# Designing a minibinder for a DUF2262 protein

Our target is a DUF2262 domain-containing protein from Fusobacterium.

Target sequence: MEKLRVDDFEIEENDWGYYFTSCIDFLGQKSEVLLNYDTEEEVSESELKNILNKSLEKINTILEKAEKNKAQLMELLKGGDYINLATKWVKWEEGGIKDDKEENCYLINGTKVYTPITEEDFEKSMNFTEIATDIYLDGEIELLSVSLTFEPDYFVGHCIECYIEEDGSFSINGLAG

Starting binder sequence: MKEIYSVYKDGKLVLETDLKEAADFFAKEVNEEGRDNYLDVFLDLMKFIKEKGIKKPNILLRGPNAPDRPPRR

Here is the predicted structure of the unmutated complex.
């Protein structure tokens, strides 16, 4: 896994302070990275880079640990019944369009989905779309969040929100959308 | 600022939404009817919203194994 570097971030100001955006390869996929620094004060670019630099050491350590835990995440998704929900939603009229020519086949945006959706199908369809957190002056951070999205879109515009704990393990918050 | 409606089961947050009718439906199913499979209740909520022709809400559903912590901002 490559590491996040200060020079790869774009910095933008908003009404709440500053946000930092970049990209990283994470678990074999391109993930967007969004870091928020809430402040009421105007902050120089060199100071913003210093703040970011402090936080990236911790962020990179956690992401490196998380790279080993995809199987743990898959156990949580299976045990939390998300894979079964994907099958149920695809079979619903507002999820997938039944393919008359094939047994147990549905179309989501023109892509064939065979039911029941297997753990393998679910994992292959899963994207680690966005990694985000809030960062602070002293280099402390909130928990890293990861938004899981799917192609095909089993959850019809909803994502599964996860956290990465400090030890690199995943936890699942739920569905959002 | 939109209002956010929260559903709790046994003191634990299980759903947040900007649509009161969605919160009321979910609360009835989990608190009055005692349904334990929140993902199934959520799918039934989606069917209810479609059936009533209500504009699709924003929803955060806490999963069955969600950590006991407040949602992020």
């Amino acid at each position: 896994m490559e590491k996040l570097r200060v020079d790869d971030f774009e910095i933008e100001e908003n009404d709440w302070g500053y946000y930092f955006t970049s990209c990283i390869d994470f678990l074999g996929q391109k993930s967007e990275v969004l870091l928020n620094y809430d402040t009421e004060e105007e902050v120089s670019e060199s100071e913003l880079k210093n703040i970011l630099n402090k936080s990236l050491e911790k962020i990179n350590t956690i992401l490196e640990k998380a790279e080993k835990n995809k199987a743990q995440l898959m156990e949580l998704l299976k045990g939390g019944d998300y894979i079964n929900l994907a099958t149920k939603w695809v079979k619903w009229e507002e999820g997938g369009i039944k393919d008359d020519k094939e047994e147990n086949c549905y179309l989501i945006n023109g892509t064939k989905v065979y039911t029941p959706i297997t753990e393998e199908d679910f994992e292959k369809s899963m994207n680690f779309t966005e990694i985000a957190t809030d960062i602070y002056l002293d280099g402390e951070i909130e928990l890293l969040s990861v938004s899981l999205t799917f192609e095909p879109d089993y959850f019809v515009g909803h994502c599964i929100e996860c956290y990465i704990e400090e030890d690199g393990s995943f936890s699942i918050n739920g569905l959002a959308g | 600022m939109k209002e956010i409606y929260s559903v709790y089961k046994d003191g634990k947050l299980v759903l947040e939404t900007d649509l009161k009718e969605a919160a009321d439906f979910f609360a009835k199913e989990v608190n009055e009817e005692g349904r334990d499979n929140y993902l199934d209740v959520f799918l039934d909520l989606m069917k209810f919203i479609k059936e009533k022709g209500i504009k699709k809400p924003n929803i955060l559903l806490r999963g069955p194994n969600a950590p006991d912590r407040p949602p992020r901002r």

Every structure and outcome we discuss is a computational prediction, and none has been measured.

## R73Y

We begin with R73Y, and the modelled interface is essentially unchanged. Arg73, at the binder's tip, only grazes the target's Asp38, and tyrosine finds no lasting partner. We keep the starting design.

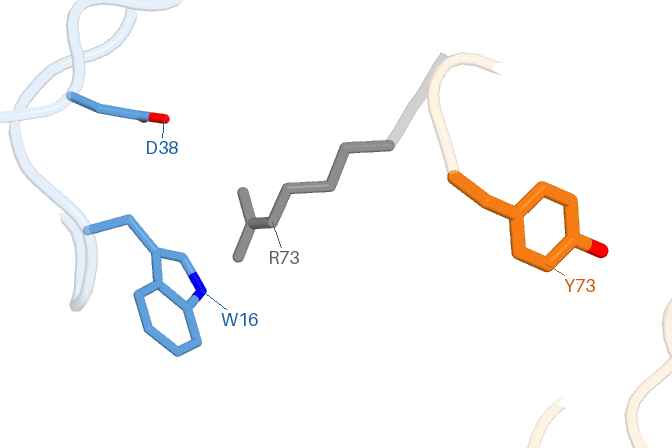
R73Y near the target's Trp16 and Asp38, with the old side chain in gray, the new one in orange and target residues in blue. Here and below, any dashes link polar atoms that lie close in one sampled model; a bond that most other predictions lack is treated as absent in the text.

## L39A

L39A brings no clear predicted gain or loss. From the binder's second helix, Leu39 rests against the target's Asp81, Tyr82 and Leu85, while the shorter alanine reaches only Leu85. New contacts from the binder's third strand to the target's Asn173 and Gly174 may compensate. Again we keep the starting design.

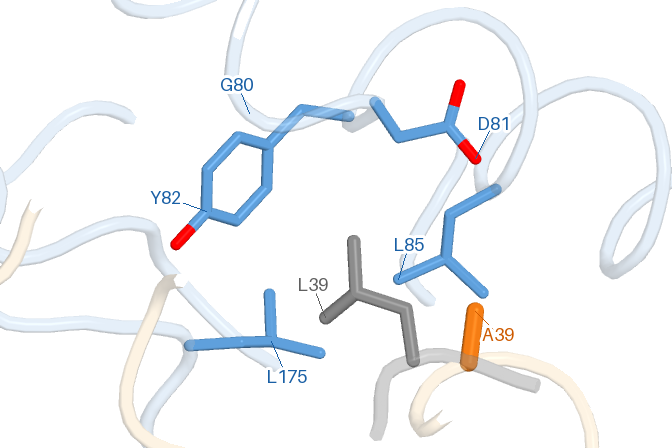
L39A with the target's Asp81, Tyr82 and Leu85.

## K47V

With K47V, the modelled interface deteriorates. Lysine and valine at this helix position both touch the target's Trp92, but in the mutant the binder's Met46 loses the target's Trp89, and its Lys50 loses Trp92. Valine branches close to the backbone and suits helices poorly, so it may unsettle its neighbours.

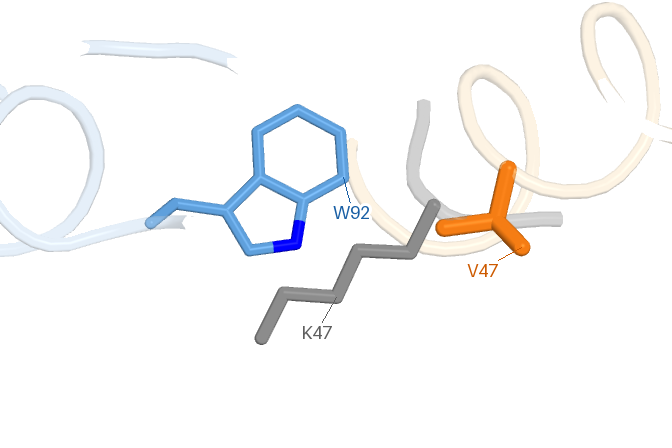
K47V beside the target's Trp92.

## L61A

L61A gives a predicted gain and becomes the best design so far. In the binder's third strand, Leu61 both leans on the target's Leu175 and forms a backbone hydrogen bond with it. Alanine keeps the bond and gives up the side-chain contact. Nearby, the binder's Asn65 gains a hydrogen bond to the backbone of the target's Leu76. Perhaps the smaller side chain lets the strand and following loop settle more comfortably.

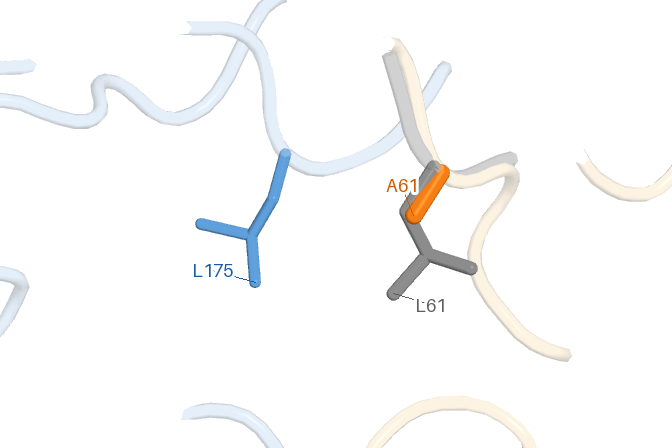
L61A beside the target's Leu175.

## L39A and R73Y

Now, on top of L61A, we combine L39A and R73Y, and the result is a predicted loss. Alanine again gives up the target's Asp81 and Tyr82, while position 73 has no stable partner before or after. The lost packing is the natural suspect, though this pair alone cannot establish that.

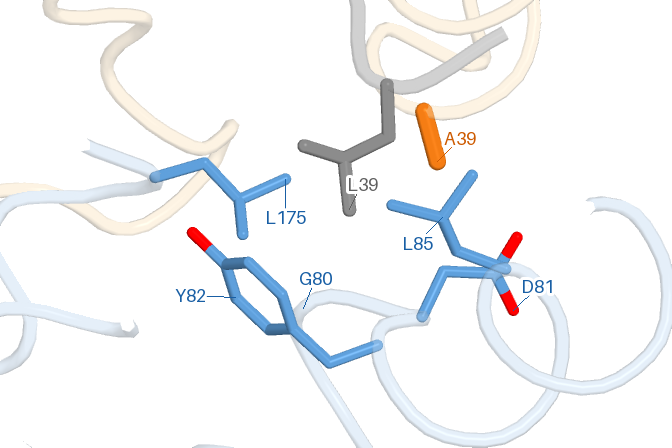
L39A, from the double mutant, with the target's Asp81, Tyr82 and Leu85.

## L39A with Ala61 in place

So we take L39A by itself, and the modelled interface deteriorates sharply. Alanine retains only the target's Leu85, and the bond from the binder's Asn65 to the target's Leu76 disappears. Remember that this replacement was tolerated in the starting design. Perhaps, with Leu61 already trimmed, the binder cannot spare another large hydrophobic side chain.

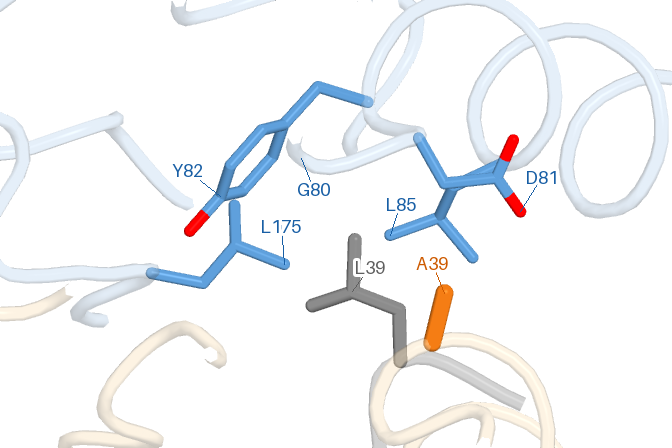
L39A facing the target's Asp81, Tyr82 and Leu85.

## M46F

For M46F, we see a large predicted loss. Met46, on the binder's second helix, lies against the target's Trp89 and Trp92. Phenylalanine keeps both and also reaches Val156 and His158. But look along the helix: the binder's Leu39 loses the target's Asp81, and its Leu43 loses Leu85. The rigid ring may displace a helix that flexible methionine allows to sit flush.

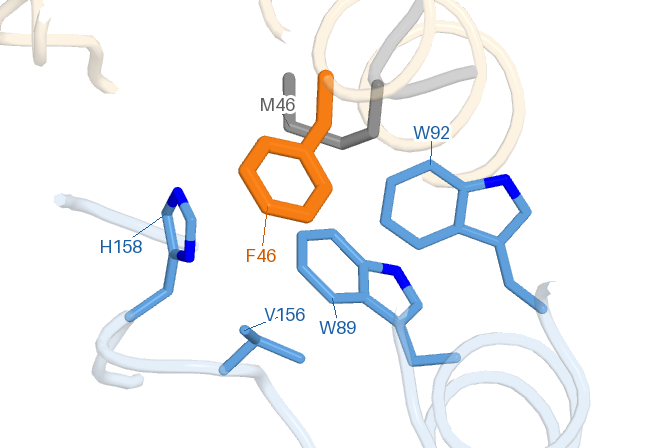
M46F among the target's Trp89, Trp92, Val156 and His158.

## L39A and F42L

When L39A comes with F42L, the modelled interface deteriorates badly. Besides alanine's usual losses, replacing the helix residue Phe42 with leucine drops the target's His158, though Trp89 and Leu175 stay in contact. The binder's Leu43, Lys50 and Asn65 each lose a partner too. Since L39A alone is already costly here, we cannot say what F42L contributes.

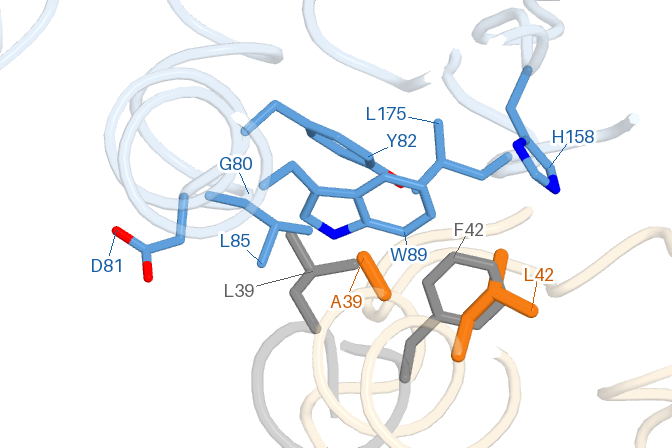
L39A and F42L with the target's Asp81, Tyr82, Leu85, Trp89, His158 and Leu175.

## L39I and I59V

Two conservative replacements, L39I and I59V, produce a large predicted loss. Isoleucine keeps the target's Tyr82 and Leu85 but trades Asp81 for Leu175. Valine, in the binder's third strand, preserves the backbone hydrogen bond to the target's Gly177, and the binder's Asn37 even gains a hydrogen bond to Asp81. These contacts do not readily explain the loss, and we cannot assign it to either replacement.

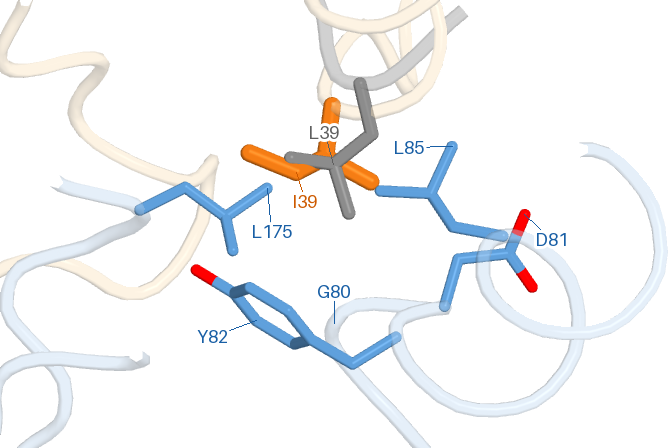
L39I with the target's Asp81, Tyr82, Leu85 and Leu175.

## P64N and R73Y

With P64N and R73Y together, the modelled interface improves greatly, making this mutant the best design so far. Pro64, in the loop after the binder's third strand, touches the target's Gly80. Neither new residue holds a stable contact, but the binder's Asn37 gains a hydrogen bond to the target's Asp81.

That bond also appeared in the previous mutant, so it is hardly a full explanation. Removing proline's ring may let the loop relax, but P64N is never tested alone, and the credit belongs to the pair.

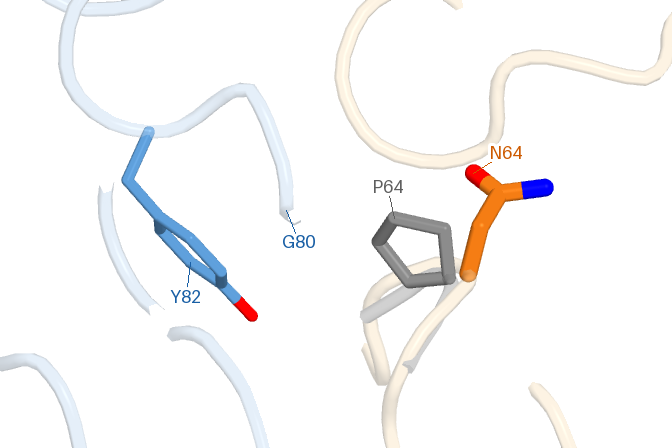
P64N near the target's Gly80 and Tyr82.

## L39A with Ala61, Asn64 and Tyr73 in place

Carrying those replacements forward, we return to L39A and get a large predicted loss. Alanine once more fails to reach the target's Asp81 and Tyr82, and the binder's Lys50 slips off the target's Trp92. Leucine's bulk seems to matter in the designs that carry Ala61.

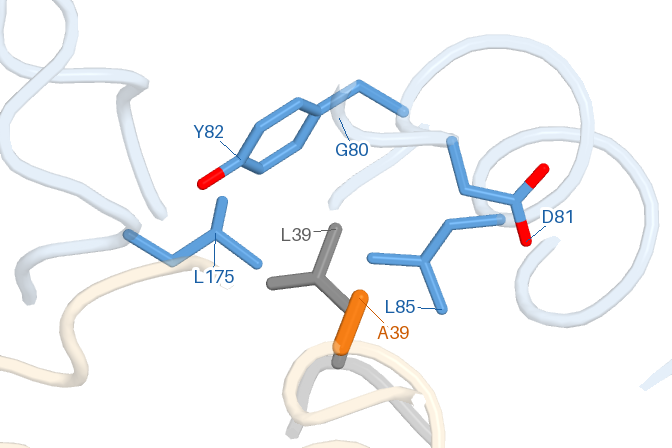
L39A against the target's Asp81, Tyr82 and Leu85.

## F42Y and R72Q

Next come F42Y and R72Q, and the modelled interface deteriorates steeply. Tyrosine keeps the contacts of Phe42 and adds a hydrogen bond to the target's His158. In the binder's tail, Arg72 by now forms a salt bridge with the target's Glu161; glutamine instead hydrogen-bonds to Leu143 and Tyr163. Meanwhile, the binder's Arg69 loses the target's Tyr163 and Ser171, and its Leu39 loses Asp81. The new bonds may come at the expense of the existing fit, and either replacement could be responsible.

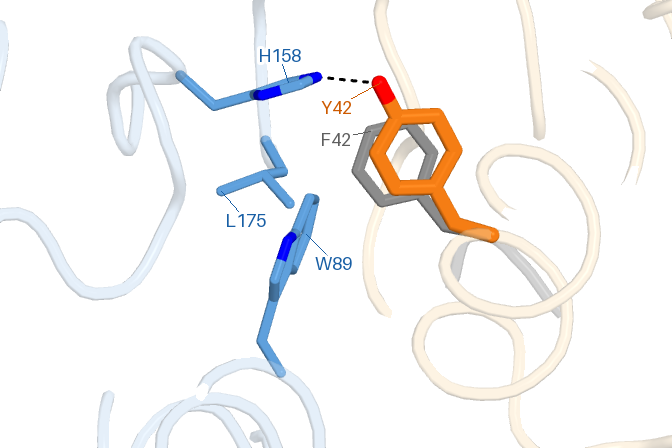
F42Y with the target's Trp89, His158 and Leu175.

## R72P

R72P leaves the modelled interface about level, so the best design so far stands. Proline gives up the salt bridge to the target's Glu161 and rests on Tyr163. The binder's Arg69 loses that tyrosine, and its Phe42 loses the target's His158. Apparently the salt bridge is dispensable, at least with proline here.

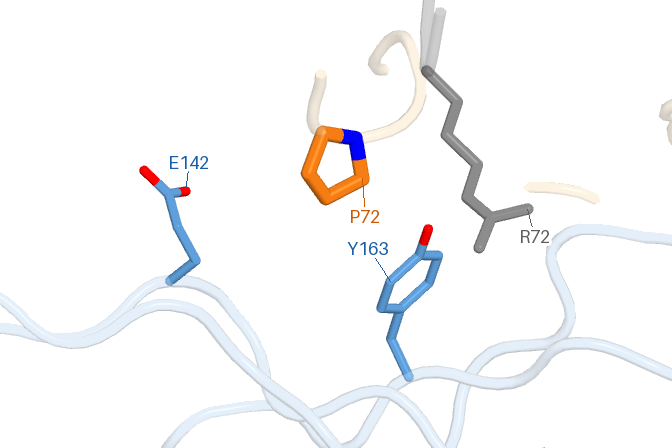
R72P near the target's Glu142 and Tyr163, with the old binder laid onto the new pose.

## L43R and R72A

Pairing L43R with R72A leads to a large predicted loss. No reliable bound arrangement emerges, so we cannot describe the new contacts. We do know that the helix residue Leu43 nestles among the target's Leu85, Lys88, Trp89 and Trp92. Arginine would put a positive charge into that largely hydrophobic patch, beside a lysine. That is a plausible cause, although alanine also removes the salt bridge to the target's Glu161.

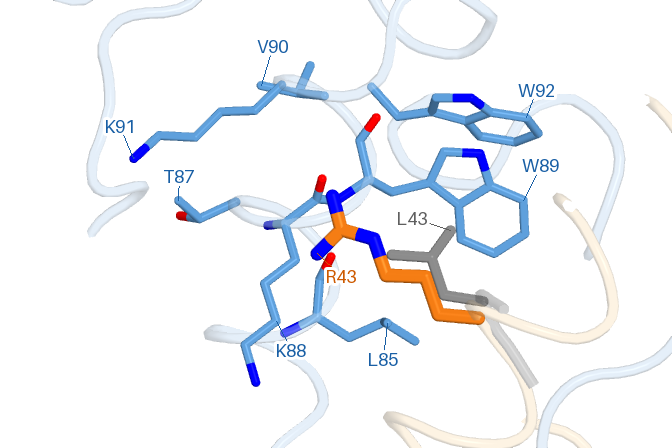
L43R near the target's Leu85, Lys88, Trp89 and Trp92, with the mutant laid onto the earlier design's pose.

## R72K

With R72K, the modelled interface deteriorates markedly. Lysine keeps the charge, yet leaves the target's Glu161 and hydrogen-bonds to Leu143 and Tyr163, much as glutamine did. The binder's Leu39 also loses the target's Asp81. Since proline gives up the salt bridge at no clear cost, the trouble may lie in the tail's new placement, though the contacts do not settle this.

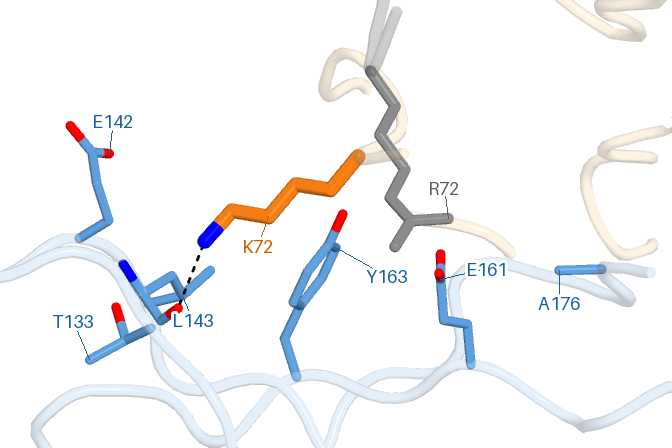
R72K with the target's Leu143, Glu161 and Tyr163.

## The resulting design

The best design overall carries L61A, P64N and R73Y. Its interface is modelled with confidence and represents a large predicted gain over the start.

Final binder sequence: MKEIYSVYKDGKLVLETDLKEAADFFAKEVNEEGRDNYLDVFLDLMKFIKEKGIKKPNILARGNNAPDRPPRY

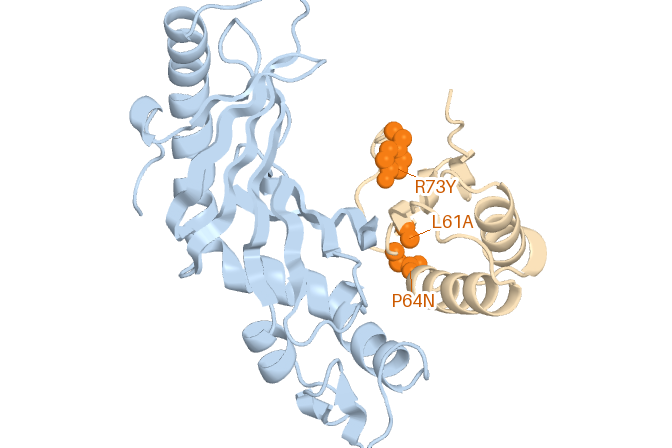
The final complex, with the target in pale blue, the binder in pale orange and the side chains that differ from the start as orange spheres.

## What this target wants

So what do the predictions favor? First, a helix with a well-fitted hydrophobic face. The binder's Leu39, Phe42, Leu43 and Met46 cover the target's Tyr82, Leu85, Trp89, Trp92 and Leu175. Around them, the binder's Lys47 lies on Trp92, and its Asp40 and Lys50 form salt bridges with the target's Lys88 and Glu94. The predictions favor leucine at 39 once Ala61 is present, methionine over phenylalanine at 46, and lysine over valine at 47. Charge at 43 looks risky, though we see it only in a double mutant.

Second, they favor a strand whose backbone pairs with the target's Leu175 and Gly177, through binder positions 61 and 59, with small alanine preferred to leucine at 61. The following loop does better with Asn64, when Tyr73 accompanies it.

Third, the favored design has polar contacts from the binder's Arg62 to the target's Asn173, and from its Arg69 to Glu165 and Ser171. At binder position 72, arginine or proline is acceptable, while lysine is disfavored.

Above all, the predictions caution us against adding local contacts that disturb the rest of the interface, and against assuming that a replacement tolerated in one design will be tolerated in the next.